Substitutions in a minibinder against a Gcp-like protein

A phenylalanine at the start of a helix marks one end of the binding site on the target, a Gcp-like domain-containing protein from Candidatus Pelagibacterales. The rest of the site is mostly helical, mixing nonpolar side chains with serines and charged residues. Every structure and change in binding described here is a computer prediction, with no laboratory measurement behind it.

Target sequence: MIKNFLIINFTGNDDVIGLRYKNKFFKKHFHNKHQNNNDKLVISILELFKKNNIIVDKNFAILVNMGPGSFSSIRASFSVAKGIKISIGANIYGYKKNQLSVFNLENIEKLINKKKLENKLIKPIYLS

The binder has 63 residues and meets the target with three helices.

Starting sequence: MVGLEDFLLGILEVIKKAKSDKDMIEKLHDFLMELAEKGNPKEKKEELEYAQRLKELSERLFN

Computed backbone of the complex, before any changes:
Amino acid sequence: MIKNFLIINFTGNDDVIGLRYKNKFFKKHFHNKHQNNNDKLVISILELFKKNNIIVDKNFAILVNMGPGSFSSIRASFSVAKGIKISIGANIYGYKKNQLSVFNLENIEKLINKKKLENKLIKPIYLS
Amino acid sequence: MVGLEDFLLGILEVIKKAKSDKDMIEKLHDFLMELAEKGNPKEKKEELEYAQRLKELSERLFN
Repeated sequence: MIKNFLIINFTGNDDVIGLRYKNKFFKKHFHNKHQNNNDKLVISILELFKKNNIIVDKNFAILVNMGPGSFSSIRASFSVAKGIKISIGANIYGYKKNQLSVFNLENIEKLINKKKLENKLIKPIYLS
Repeated sequence: MVGLEDFLLGILEVIKKAKSDKDMIEKLHDFLMELAEKGNPKEKKEELEYAQRLKELSERLFN
């Protein structure tokens, strides 16, 4: 069962990330009016990981919203997730926007427990 | 072996230096390919397939 995770809900609209680690849940909302939210995504993840002394291993999951959304936002989020997987072996899972209605721990746990997550980030869905 | 912090700082540097969304996407591809070269064969193959698909989609969106 996935107990510790980073969830990246970053599609260019209503952007938010969450971290569940050692029974604590943190989230950070992004404002889409910023010119460069892609760098703020990485900065926020780095700060969350450092603040909590996160150990990312095979028991840590990264959940990523695959879209629909902006191409640049989705590419940034996929790049972060793929790089963490390659570097240190985290498990990554994709979900679609419609599989998570309200961004809170209860709904994220339901998403995880229904086992509808894709274990490959190969099907990004972009707004046309 | 690249540590998590070093990876995140590397990605951050790529994003900050990018001159456009297209430039960012291309540089992120190159960065991840370099990282995958040091990984196991399965990770390298998956990243190559993923990156090629994204590159093709990117070209259609920015042409």

Each round makes substitutions in the best binder so far, called the baseline, and is judged against it.

What happens with serine in place of Leu4 and aspartate in place of Glu47? Predicted affinity is far lower. In the baseline, Leu4 on helix 1 nestles among the target's Phe49, Val56, Ile84 and Ile88, while Glu47 on helix 3 rests against target Ile86. The variant cannot be placed reliably. A small polar serine probably leaves the nonpolar patch uncovered, though the shorter aspartate may contribute.

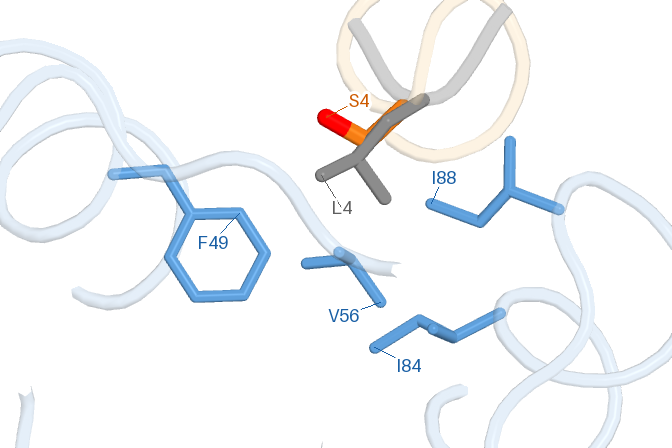
Serine (orange) in place of binder Leu4 (gray), with the target's Phe49, Val56, Ile84 and Ile88 (blue). These views use one predicted model apiece and draw its polar contacts as dashes; the text follows the consensus of the predictions, so the two can differ.

How does the design fare with methionine in place of Leu12? It ranks lower. This helix 1 leucine lies against the target's Asp39, Val42 and Ile43, and methionine gives up Asp39. Nearby contacts shift too: binder Leu8 gains target Ile84, for example, while binder Phe7 loses Val80 and Ile84. The longer, more flexible side chain may seat the helix less well.

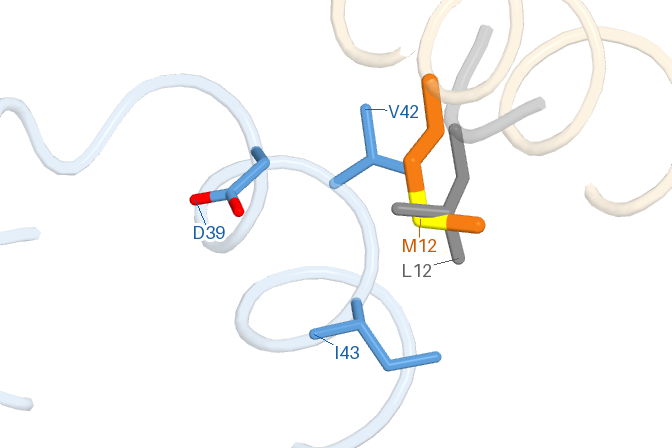
Methionine in place of binder Leu12, beside the target's Asp39, Val42 and Ile43.

What about valine in place of Leu12, with leucine in place of Met24? By the model, this design is much less likely to bind. It has no dependable bound arrangement. Valine may be too short to cover the target's Val42 and Ile43, and a branched leucine on helix 2 may fit poorly where Met24 meets target Asn38 and Ser72. The effects cannot be separated.

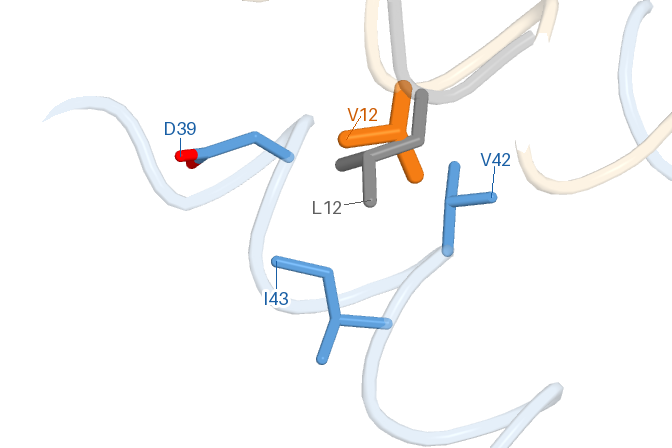
Valine in place of binder Leu12, beside the target's Asp39, Val42 and Ile43.

What follows from asparagine in place of Phe7 and lysine in place of Leu28? A far weaker binder is expected. Phe7 on helix 1 covers the target's Val80, Gly83 and Ile84, and Leu28 on helix 2 touches target Ser79. With both replaced, the binder's position is uncertain. Burying an amide or a charge costs favorable interactions with water, so either substitution could be responsible.

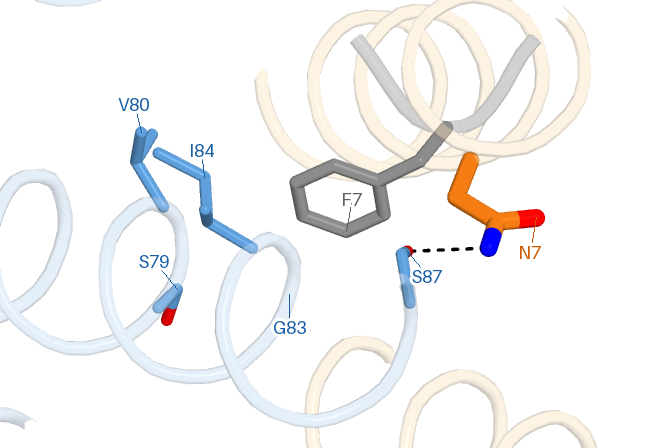
Asparagine in place of binder Phe7, facing the target's Val80, Gly83 and Ile84.

Where does a design rank with tyrosine in place of Leu35 and lysine in place of Tyr50? It ranks lower than the baseline. Leu35 on helix 2 sits against the target's Gly83 and Ile86, and Tyr50 on helix 3 against its Phe78 and Lys82. No trustworthy pose shows the new contacts. Crowding at position 35 is plausible, as is repulsion between the new lysine and target Lys82.

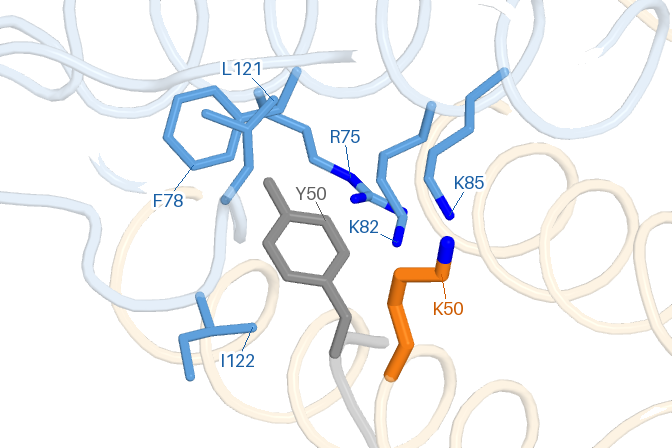
Lysine in place of binder Tyr50, laid onto the baseline pose near the target's Arg75, Phe78, Lys82 and Lys85.

What is the effect of glutamine in place of Glu43? The substitution is predicted to be harmful. Glu43 on helix 3 forms a salt bridge with the target's Lys85. Glutamine is similar in size but neutral, which points to lost charge attraction, although the variant's placement is too uncertain to confirm this.

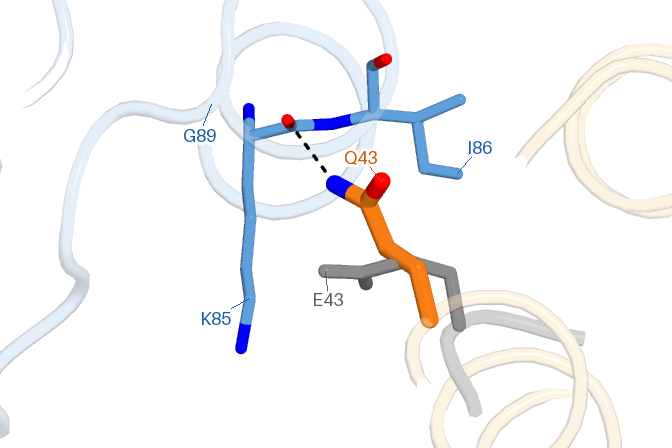
Glutamine in place of binder Glu43, near the target's Lys85 and Ile86.

How does binding respond to isoleucine in place of Leu8 and methionine in place of Arg53? Predicted affinity is lower, and no clear pose emerges. Leu8 on helix 1 presses against the target's Leu46 and Phe49, while Arg53 on helix 3 hydrogen bonds to the backbone of target Ile122. Isoleucine branches closer to the main chain, and methionine cannot donate that bond. Either difference might matter.

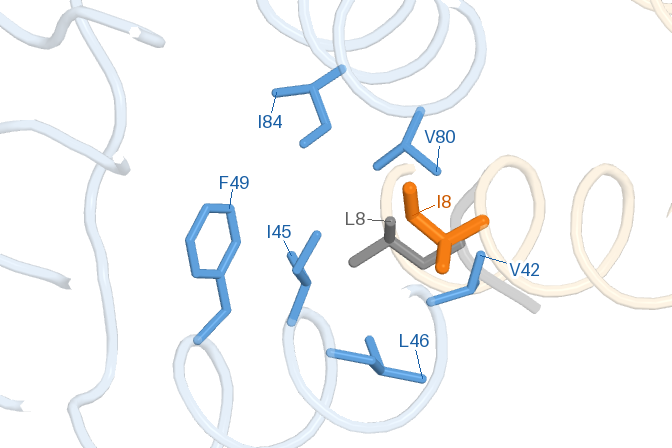
Isoleucine in place of binder Leu8, among the target's Val42, Leu46, Phe49 and Ile84.

What comes of isoleucine in place of Leu61? It is predicted to be harmless, with no clear benefit. Near the end of helix 3, isoleucine keeps leucine's contact with the target's Phe71 and also reaches its Tyr126. The added contact apparently counts for little, and the baseline stays.

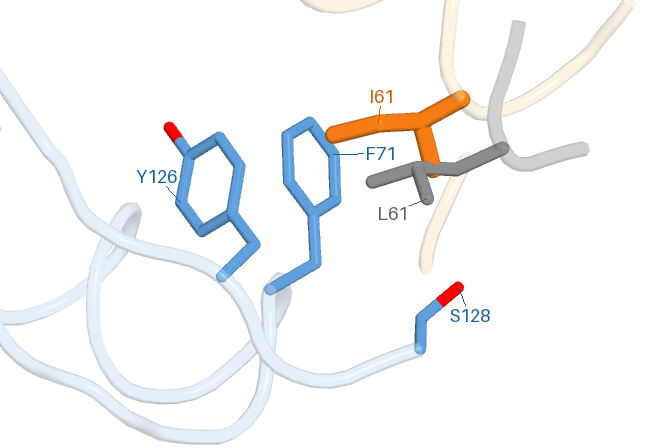
Isoleucine in place of binder Leu61, with the target's Phe71, Tyr126 and Ser128.

How does threonine in place of Ser58 compare? It ranks about the same. Both side chains only graze the target's Phe71 from helix 3, so the extra methyl group probably has little to act on. Binder Arg53 also comes near the similarly charged target Lys123. The starting design remains the baseline.

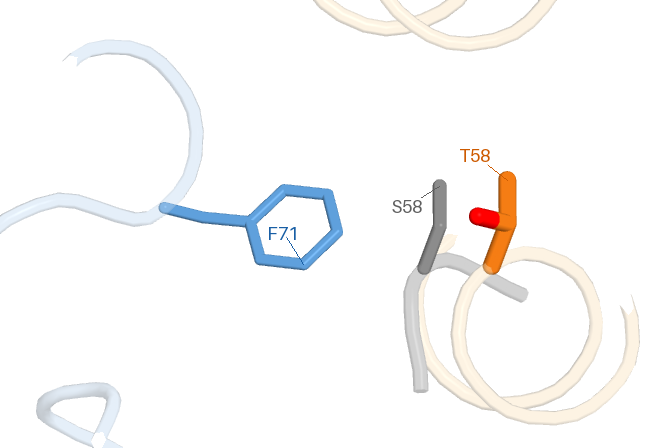
Threonine in place of binder Ser58, near the target's Phe71.

What happens with phenylalanine in place of Leu32? Predicted affinity is far higher. Leucine on helix 2 touches the target's Ser79, whereas the ring reaches its Lys82 and Ile86. The whole binder shifts: its Leu4 trades target Val56 and Ile88 for Ser87, and its Phe7 trades Val80 for Ile86. The larger side chain may fill the space against this target helix better. This variant becomes the baseline.

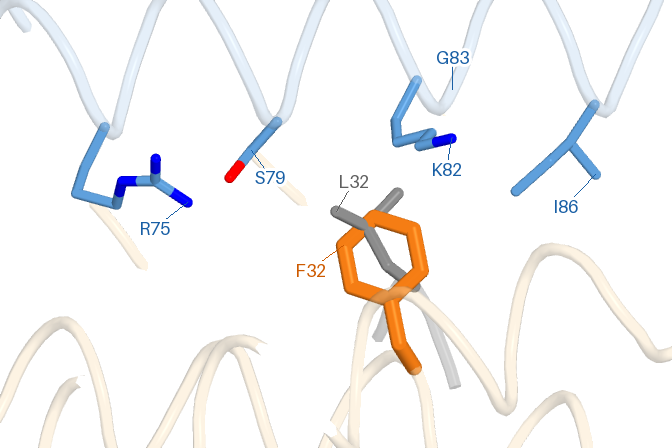
Phenylalanine in place of binder Leu32, facing the target's Ser79, Lys82, Gly83 and Ile86.

What does glutamine in place of Tyr50 do? The variant is expected to be a much weaker binder. In the current baseline, Tyr50 lies against the target's Phe78, Ser79 and Lys82, and hydrogen bonds to Arg75 and to Ser79, including its backbone. With glutamine, the model finds no convincing fit. An amide can hydrogen bond too, so the ring's reach and broad surface are probably what is missed.

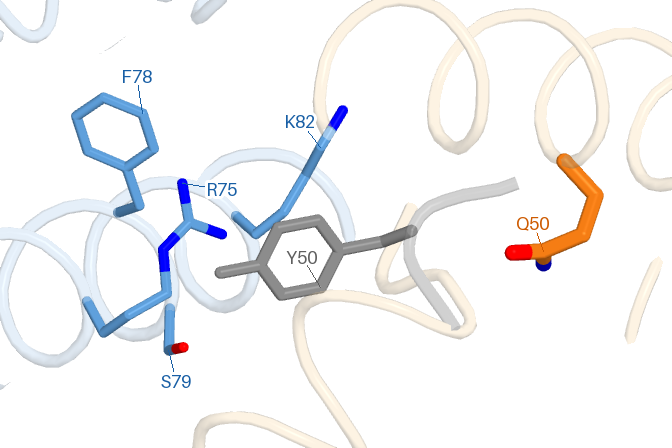
Glutamine in place of binder Tyr50, laid onto the baseline pose beside the target's Arg75, Phe78, Ser79 and Lys82.

How does the design fare with methionine in place of Leu4? Predicted affinity is essentially unchanged. Methionine meets the same target residues as leucine now does, Phe49, Ile84 and Ser87, suggesting that nonpolar bulk matters more here than exact shape. The baseline keeps leucine.

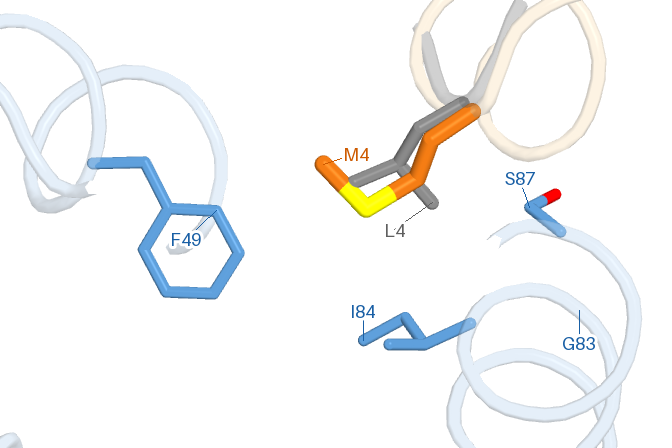
Methionine in place of binder Leu4, with the target's Phe49, Ile84 and Ser87.

What about lysine in place of Ile15, with leucine in place of Phe32? The pair is predicted to be very harmful. Ile15 on helix 1 contacts the target's Asn38 and Ala76, and Phe32 its Lys82 and Ile86; the variant's contacts cannot be assigned. Undoing the helpful substitution at position 32 could explain much of the drop, so the cost of a charge at position 15 remains unknown.

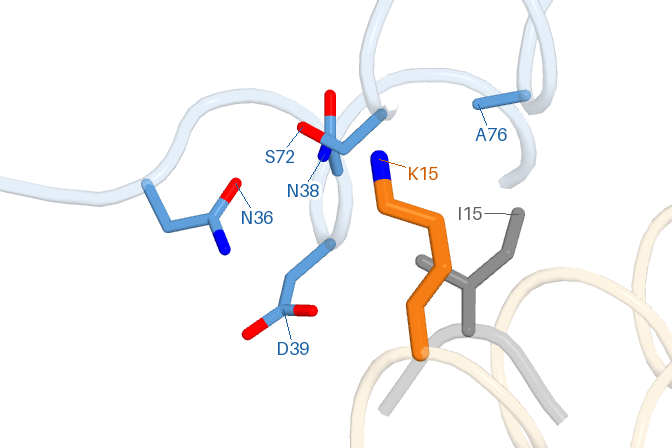
Lysine in place of binder Ile15, laid onto the baseline pose near the target's Asn38, Asp39 and Ala76.

Where does a design rank with phenylalanine in place of Glu47 and glutamate in place of Arg53? It ranks higher, and both helix 3 substitutions enter the baseline. Position 47 still touches the target's Ile86, now with a ring that should suit a nonpolar partner. Arg53 has no stable contact by this stage, while glutamate brushes target Lys82 and may offer some charge attraction. Helix 1 contacts also rearrange, and neither substitution can take the credit alone.

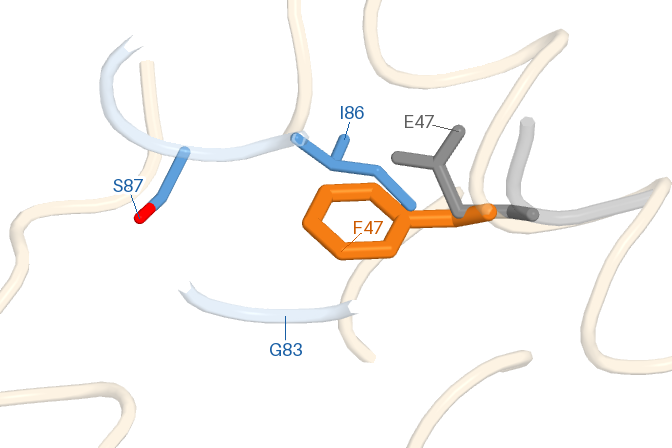
Phenylalanine in place of binder Glu47, near the target's Gly83, Ile86 and Ser87.

What follows from phenylalanine in place of Ile15? The design is more likely to bind, by the model. Isoleucine here meets the target's Asn38 and Asp39; the ring keeps these and extends to Val42, Ala76 and Val80. Covering that nonpolar surface seems to outweigh the contacts lost between binder Lys16 and target Asp39, and between binder Met24 and target Ser72. Phe15 is carried forward.

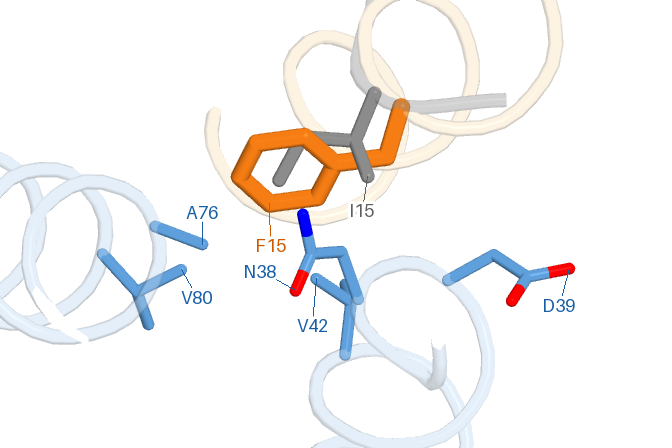
Phenylalanine in place of binder Ile15, among the target's Asn38, Asp39, Val42, Ala76 and Val80.

What is the effect of arginine in place of Leu61? The ranking hardly moves, so leucine stays. Arginine still leans on the target's Phe71 and adds a hydrogen bond to the backbone of target Ser128. At the edge of an interface, such a bond may simply replace one with water.

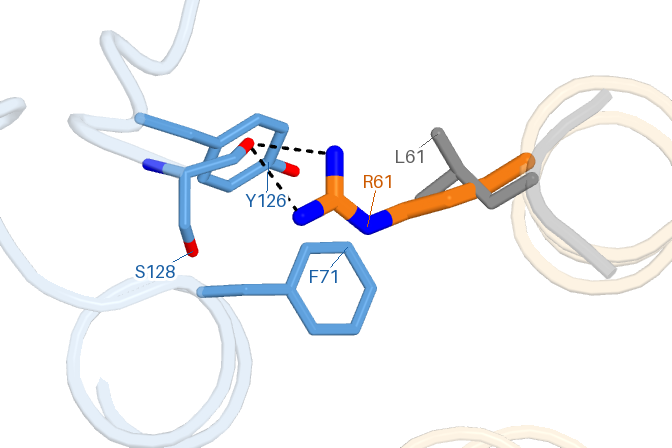
Arginine in place of binder Leu61, with the target's Phe71, Tyr126 and Ser128.

The best design overall carries Phe15, Phe32, Phe47 and Glu53. It ranks far higher than the start, and its interface is predicted with confidence.

Final sequence: MVGLEDFLLGILEVFKKAKSDKDMIEKLHDFFMELAEKGNPKEKKEFLEYAQELKELSERLFN

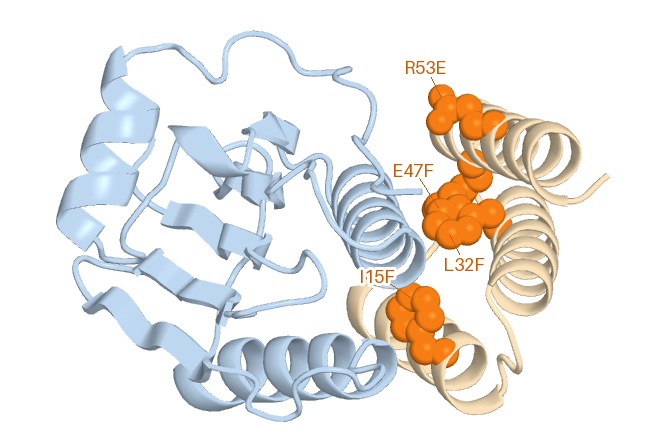
The final complex, with the target pale blue, the binder pale orange, and binder Phe15, Phe32, Phe47 and Glu53 as orange spheres.

The predictions favor a continuous nonpolar face on binder helix 1, where Leu4, Phe7, Leu8, Ile11, Leu12 and Phe15 cover the target around Val42, Leu46, Phe49, Val80 and Ile84. Phenylalanine is individually favored at binder positions 15 and 32, the latter ending up over target Ser79 and Gly83. Binder position 50 suits tyrosine, which combines packing with hydrogen bonds to target Arg75 and Ser79. Binder Glu5 and Glu46 pair with target Lys50 and Lys85, respectively, while binder Phe47 and Glu53 are supported only together.

Binder positions 4, 58 and 61 tolerate some variation without predicted gain. The model disfavors methionine at position 12, glutamine at position 50 and, at least in the starting design, glutamine at position 43. The paired substitutions also suggest, less directly, keeping polar or charged side chains out of nonpolar positions 4, 7, 15 and 28.